# Nanobody variants against a bacterial DUF1871 family protein

Target, a DUF1871 family protein: MHDRRTHAKRITDEIRQVLIEQWDPIGVMDDPEWPRDEYDSYIGELYRYLARGESAEFIARHLCHLEESMMGLGRLPESVRLPVARALKAIDVSPRE

Starting nanobody (residues are numbered sequentially along each chain): EVQLVESGGGLVKPGGSLRLSCAASGFTFSKAMMAWFRQAPGKEREFVSAIRRNGRIEYVDSVKGRFTISRDNAKNSLYLQMNSLRAEDTAVYYCAAVIQKSGTRELESYWGQGTLVTVSS

All structures and binding effects described here are computed predictions, and none has been measured.

## The CDR2 and CDR3 contacts

The first variant combines R53F in CDR2 with V98M in CDR3. The binder's Arg53 shares a backbone hydrogen bond with target Ile26 and rests on Val28, while its Val98 sits against target Met71 and Leu73. The pair is predicted to be strongly affinity-reducing. No reliable bound structure emerges, so there are no new contacts to inspect, and neither mutation can be singled out.

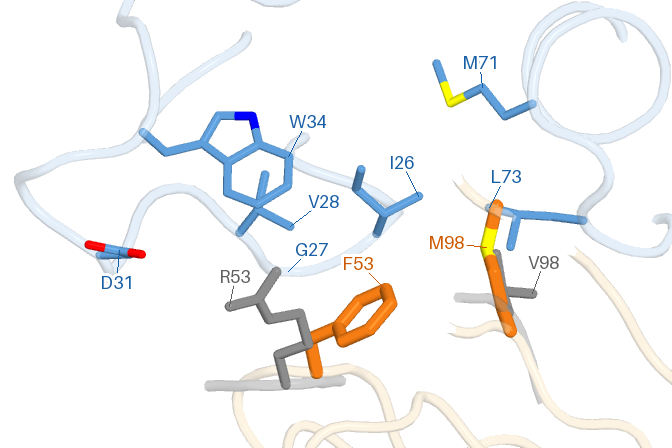
R53F and V98M near target Ile26, Val28, Met71 and Leu73, with old side chains in gray, new ones in orange and target residues in blue. Only one of the repeated predictions is pictured each time, with dashes for its possible hydrogen bonds; some don't hold up in repeat predictions, and the text doesn't count them.

Next come M33F in CDR1 and S109W in CDR3. The binder's Met33 lies against target Met71 and Leu73, and its Ser109 grazes the same stretch. The modelled complex binds far less tightly than the running best, which is still the starting design. The binding geometry is again uncertain. Two added rings might crowd this patch, but that is a guess.

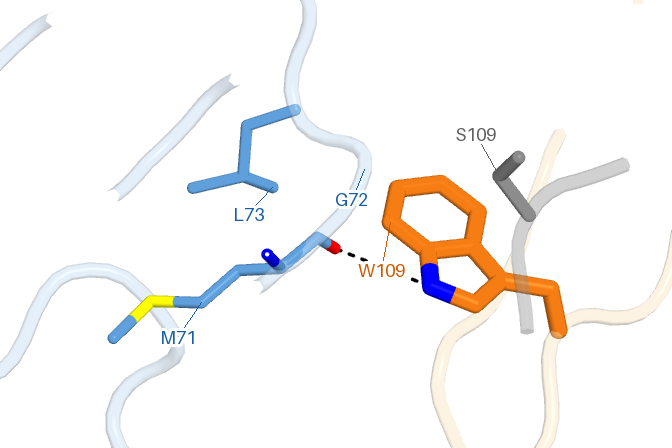
S109W beside target Met71, Gly72 and Leu73.

N54Y with R105T changes two polar contacts. The binder's Asn54 touches target Gly27 and hydrogen-bonds to Asp30, while its Arg105 leans on target Pro35 and forms salt bridges with Asp37 and Glu38. In terms of predicted binding, this is a step backward. Tyr54 lies against target Asp30 and Asp31 without the hydrogen bond, and the short Thr105 makes no lasting contact. Either loss could account for the drop.

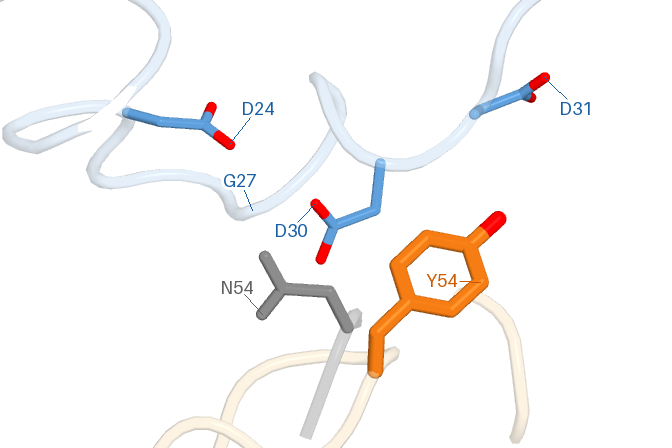
N54Y with target Gly27, Asp30 and Asp31.

R105N and S109M replace that same salt-bridging arginine and the serine that skims target Met71 to Leu73. Against the target, this variant is predicted to perform far worse than the running best. It cannot be placed on the target with any certainty, so contacts offer no explanation.

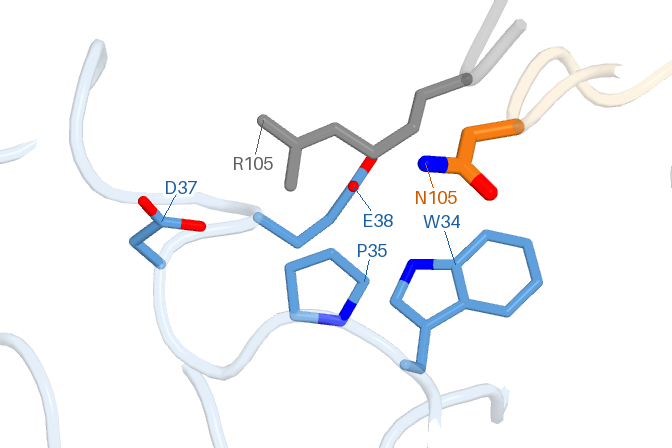
R105N near target Pro35, Asp37 and Glu38.

R105H alone puts a shorter, mostly neutral ring where the arginine reaches target Pro35, Asp37 and Glu38. Where this mutation is made, predicted affinity is about preserved, and the running best stays as it is. His105 keeps the Pro35 contact and gives up the salt bridges. This suggests that they add little, as is common for charge pairs that compete with water.

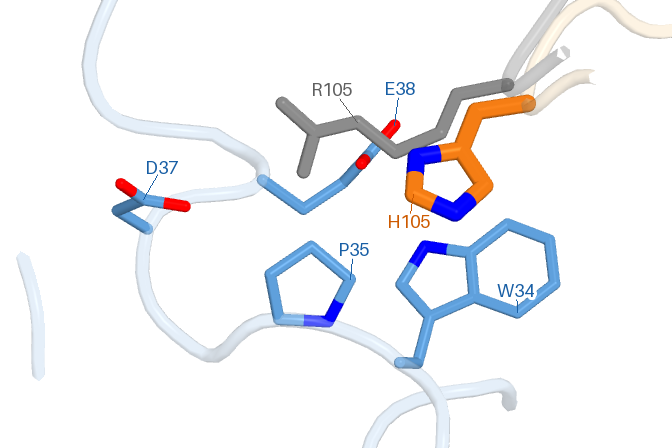
R105H alongside target Trp34, Pro35, Asp37 and Glu38.

R52M and R53Y alter neighbours in CDR2. The binder's Arg52 hydrogen-bonds to the backbone of target Trp23 and Asp24 and lies along Pro25 to Gly27, although it is close to the like-charged target Arg81. Its Arg53 contacts target Ile26 and Val28. The complex is expected to bind less tightly than the running best. Tyr53 retains the backbone bond and covers target Ile26 to Val28, but Met52 hardly reaches the target. Methionine's side chain cannot donate hydrogen bonds, making position 52 the likelier cause.

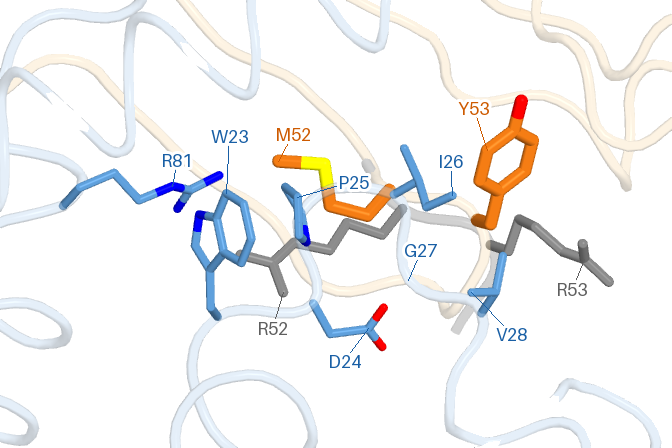
R52M and R53Y with target Trp23 through Val28 and Arg81.

R53H with R105L removes both the arginine beside target Ile26 and Val28 and the one beside target Pro35, Asp37 and Glu38. For predicted binding, this is a step back from the running best. His53 bonds to the backbone of target Gly27 instead of Ile26, and Leu105 meets target Ile26 and Glu38. The binder's Asn54 also leaves target Gly27, and its Arg56 approaches target Arg81. A shifted CDR2 may cost more than a new hydrogen bond from binder Asp61 to target Ser79 repays.

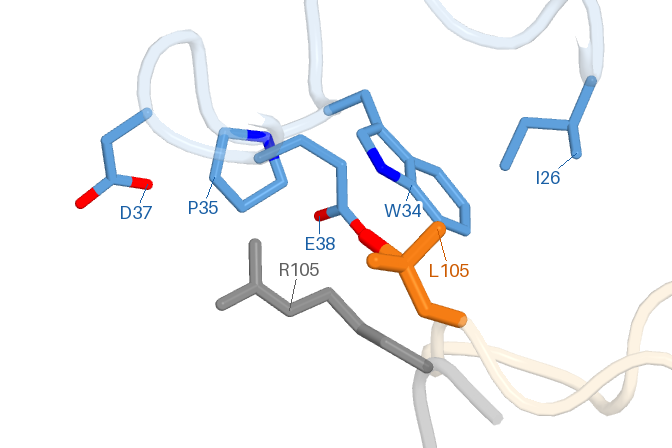
R105L among target Ile26, Pro35, Asp37 and Glu38.

R53K keeps a positive charge next to target Ile26 and Val28, while S109G removes the small side chain brushing target Met71 to Leu73. The variant is computed to perform worse than the running best. Lys53 touches target Gly27 and Val28 but lacks the Ile26 backbone bond, and binder Asn54 again loses target Gly27. Gly109 stays marginal, though binder Ala96 now meets target Leu73. Looser seating of CDR2 or a more flexible CDR3 could be responsible.

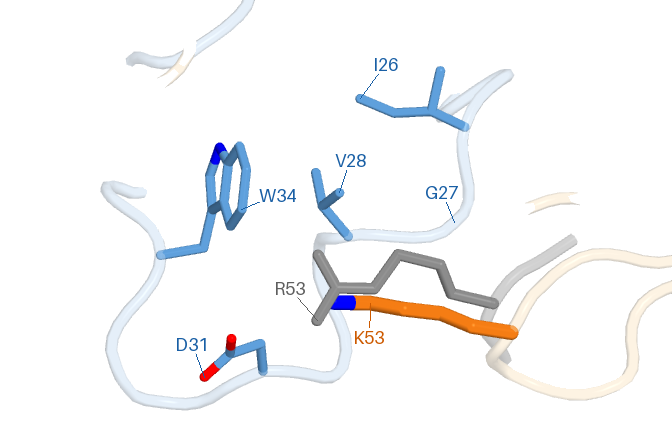
R53K next to target Ile26, Gly27 and Val28.

## Around target Ile26, Trp34 and Leu73

L107W enlarges a CDR3 leucine that contacts target Ile26 and Met70. With this mutation, predicted affinity climbs sharply, and the variant becomes the running best. Trp107 keeps target Ile26 and exchanges Met70 for Val28 and Trp34, while binder Arg53 also settles against Ile26. Since this is a single mutation, the credit is clear. The broad indole probably covers a hydrophobic patch that leucine only partly reaches.

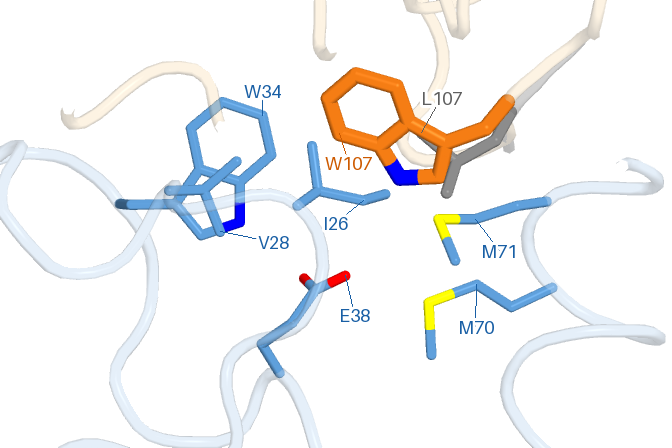
L107W with target Ile26, Val28, Trp34 and Met70.

On the Trp107 background, R53W and N54K replace the arginine on target Ile26 and Val28 and the asparagine on target Gly27 and Asp30. The pair is predicted to be roughly affinity-neutral and is not carried forward. Trp53 loses the Ile26 backbone bond but spreads over target Gly27, Val28, Asp30 and Trp34. Lys54 hydrogen-bonds with target Asp30, and binder Lys31 gains a salt bridge to target Asp31. The new contacts seem to offset the lost ones, so the Ile26 bond is apparently not indispensable.

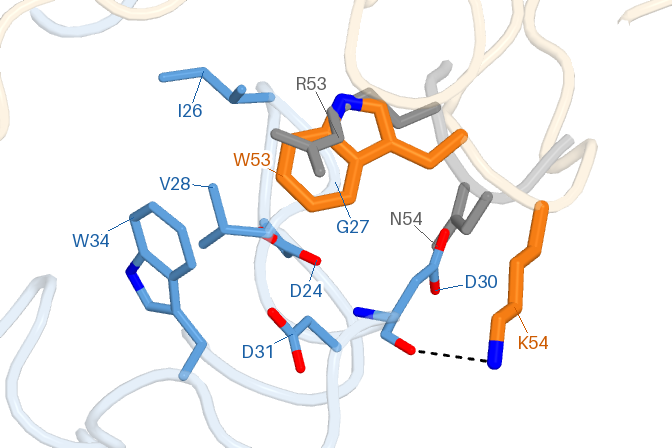
R53W and N54K near target Ile26, Gly27, Val28, Asp30 and Trp34.

Q100F and S109H introduce two rings into CDR3. The binder's Gln100 rests on target Trp34, and in the running best its Ser109 hydrogen-bonds to the backbone of target Gly72 and touches Leu73. The modelled complex binds much less tightly than the running best. Phe100 still meets Trp34, while His109 bonds to the backbone of target Met71 instead and lies against Gly72 and Leu73. A few contacts shift elsewhere too. Histidine may fit poorly in the serine's place, but the contacts do not explain so large a loss.

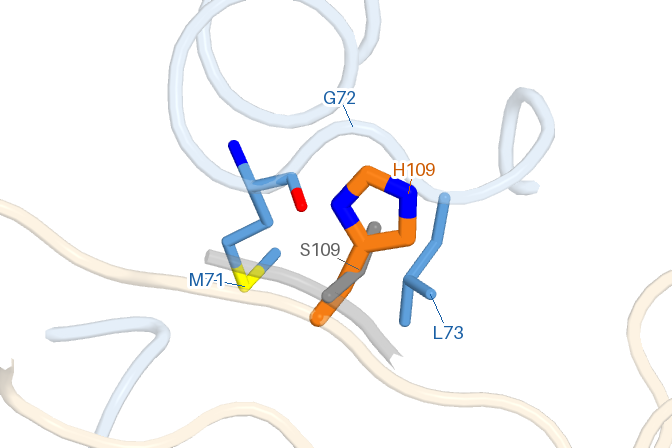
S109H with target Met71, Gly72 and Leu73.

M33Y is paired with R53I. The binder's Met33 now touches target Ile26 as well as Met71 and Leu73, and its Arg53 still sits on target Ile26 and Val28. In terms of predicted binding, this is an improvement, and both mutations join the running best. Tyr33 has the same partners as the methionine, and Ile53 stays on Ile26 with the backbone bond intact. Binder Arg52 and Asn54 gain hydrogen bonds to the target backbone at Pro25 and Gly27 respectively, while binder Glu58 loses touch with target Val80. Fuller packing by the ring or a better-seated CDR2 could explain the gain, but the two effects cannot be separated.

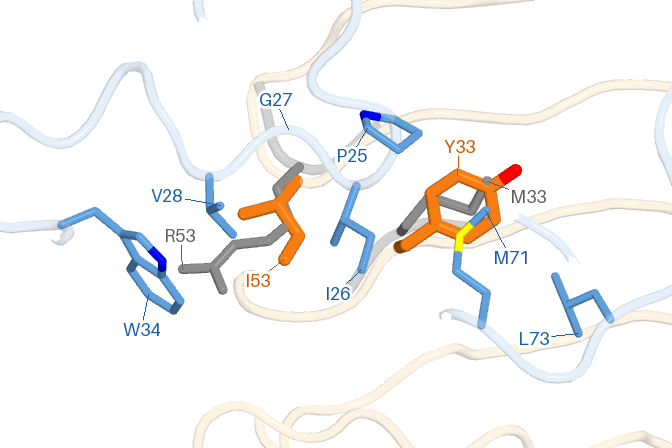
M33Y and R53I with target Ile26, Val28, Met71 and Leu73.

## The polar contacts and their neighbours

E58D shortens the CDR2 acid that forms a salt bridge with target Arg81, and R105H again replaces the arginine at target Pro35, Asp37 and Glu38. Against the target, the variant is predicted to perform better than the running best, so both mutations are kept. Asp58 holds the salt bridge and touches target Val80, His105 rests on target Pro35 and hydrogen-bonds to Glu38, and binder Asp61 bonds to target Ser79. The shorter acid may let this edge sit closer. R105H being neutral alone points toward E58D, although that comparison uses a different background.

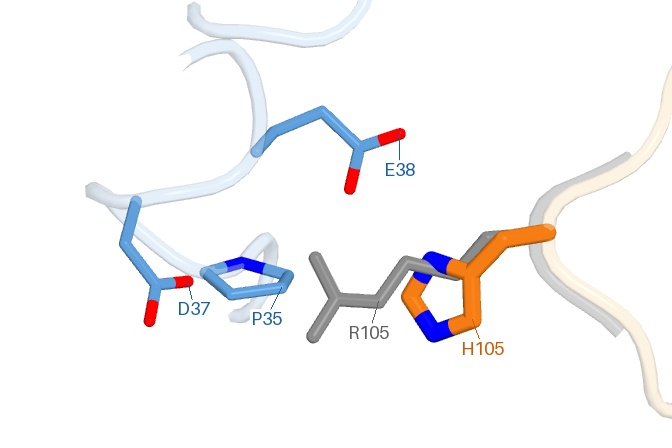
R105H beside target Pro35, Asp37 and Glu38.

R56H and A96V come next. The binder's Arg56 hydrogen-bonds to the backbone of target Glu21 and Gln22, whereas its Ala96 only just reaches target Leu73. Where these mutations are made, predicted affinity slips. Neither new residue holds a stable contact. Binder Tyr33 and Val98 also lose target Met71, and binder Ser109 loses its bond to target Gly72. Histidine is probably too short to stand in for this arginine, and the branched valine may disturb nearby packing.

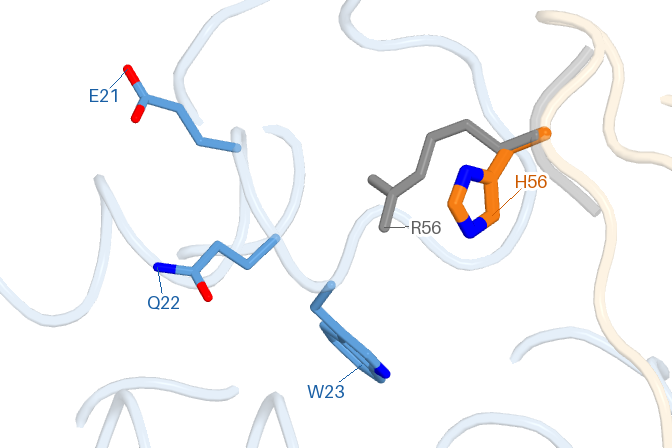
R56H near target Glu21, Gln22 and Trp23.

R52Y and S109F put aromatics at two positions that hydrogen-bond to the target backbone, Arg52 at Trp23 and Asp24, and Ser109 at Gly72. The prediction for this pair is strongly affinity-reducing. Tyr52 still lies along target Pro25 to Gly27 and bonds to Arg81, while Phe109 touches target Gly72 and Leu73. Both lose their bonds to the backbone, and binder Arg56 shifts from target Glu21 to Trp23 and Asp24. Removing the like charge at position 52 seems not to make up for the lost bonds or the added bulk.

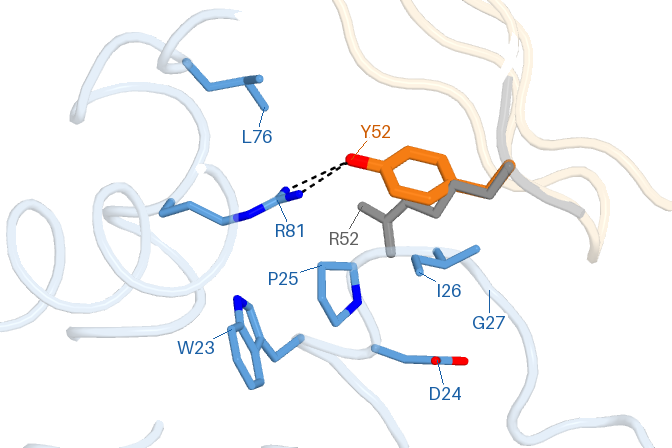
R52Y with target Trp23 through Gly27 and Arg81.

E108Y changes a CDR3 glutamate that has only a glancing contact with target Met71. The complex is predicted to bind about as tightly as the running best, and the mutation is not kept. Tyr108 finds no consistent partner, which suggests that this side chain lies outside the working interface despite being next to binder Trp107.

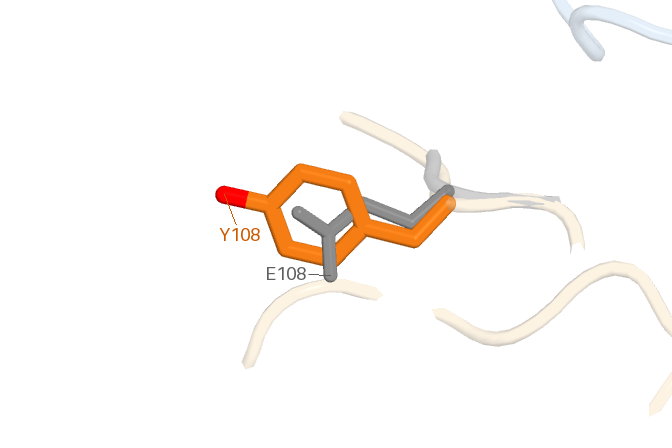
E108Y on the binder, with no target residue near enough to be drawn.

## Along the target loop from Asp24 to Asp30

I53Q and N54K revisit CDR2. The binder's Ile53 and Asn54 pair backbone to backbone with target Ile26 and Gly27, and Asn54 also bonds to target Asp30. In predicted binding, this is a step backward from the running best. Both new residues move onto Asp30, where Lys54 forms hydrogen bonds, and the pairing with Ile26 and Gly27 disappears. That loss plausibly outweighs the new contacts from binder Tyr33 and Arg52 to target Pro25. Lys54 is tolerated earlier beside Trp53, perhaps because tryptophan supplies packing that glutamine cannot.

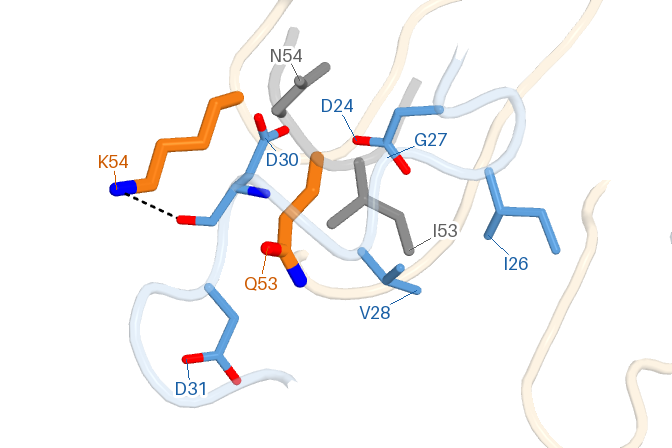
I53Q and N54K near target Ile26, Gly27 and Asp30.

Y33I replaces the CDR1 ring that spans target Ile26, Met71 and Leu73. The variant is expected to perform worse than the running best. Ile33 reaches only Ile26, while binder Ile53 and Ser109 lose their packing against target Ile26 and Leu73 respectively. Position 33 seems to need enough reach to bridge the two target segments, which methionine and tyrosine have and isoleucine lacks.

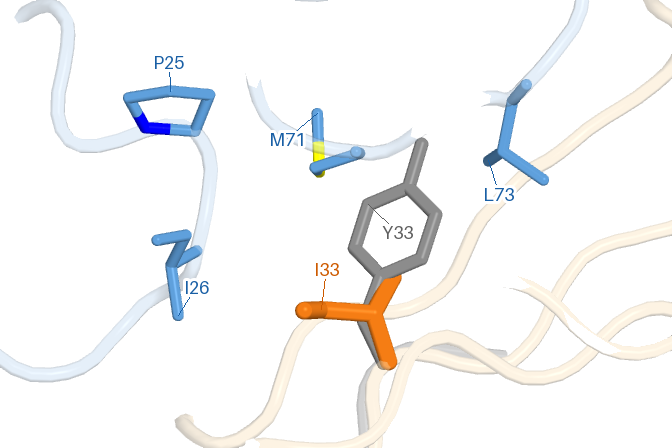
Y33I with target Ile26, Met71 and Leu73.

R52K and W107F change the arginine bonded to the backbone of target Trp23 and Asp24 and the tryptophan covering target Ile26, Val28 and Trp34. With both made, predicted affinity is roughly preserved, and the running best is unchanged. Lys52 reproduces the arginine's contacts, and Phe107 keeps Ile26 and Trp34 while losing Val28. The likely reading is that a long hydrogen-bond donor at 52 and an aromatic ring at 107 matter more than the exact residues.

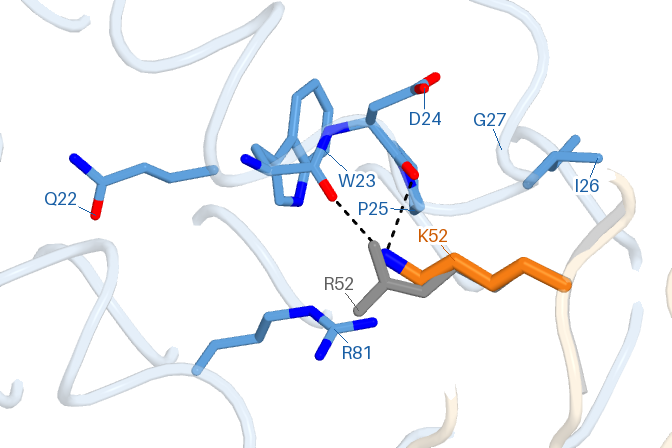
R52K alongside target Trp23 through Gly27 and Arg81.

## The whole interface

The best design overall carries M33Y, R53I, E58D, R105H and L107W, and is predicted to bind far better than the starting nanobody.

Its sequence is: EVQLVESGGGLVKPGGSLRLSCAASGFTFSKAYMAWFRQAPGKEREFVSAIRINGRIDYVDSVKGRFTISRDNAKNSLYLQMNSLRAEDTAVYYCAAVIQKSGTHEWESYWGQGTLVTVSS

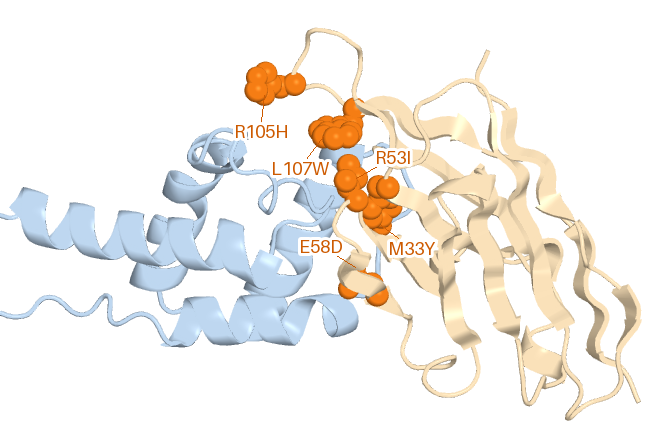
The final complex, with the target in pale blue, the binder in pale orange and the side chains that differ from the start as orange spheres.

The predictions favor a binder that covers two hydrophobic areas of the target. An aromatic at binder position 107, reaching target Ile26 and Trp34, has the clearest support. A long or aromatic side chain at binder position 33 links target Ile26 to the second area, around Met71 and Leu73. Binder Phe37, Val98 and Trp111 also gather around Leu73, and binder Phe47 meets target Leu76 and Pro77, though none of these four is varied alone.

In CDR2, the predictions favor hydrogen bonds to the target backbone, with arginine or lysine at 52, arginine at 56, and Ile53 and Asn54 paired with target Ile26 and Gly27. A short acid at binder position 58 facing target Arg81 does well together with histidine at 105, where salt bridges appear dispensable.

The predictions disfavor a short, branched residue at binder position 33, and variants that lose the long donors at 52 or 56. Binder Ser109 is also best left beside target Gly72: every variant with a bulkier residue there is predicted to bind far worse, although each carries a second mutation that may share the blame.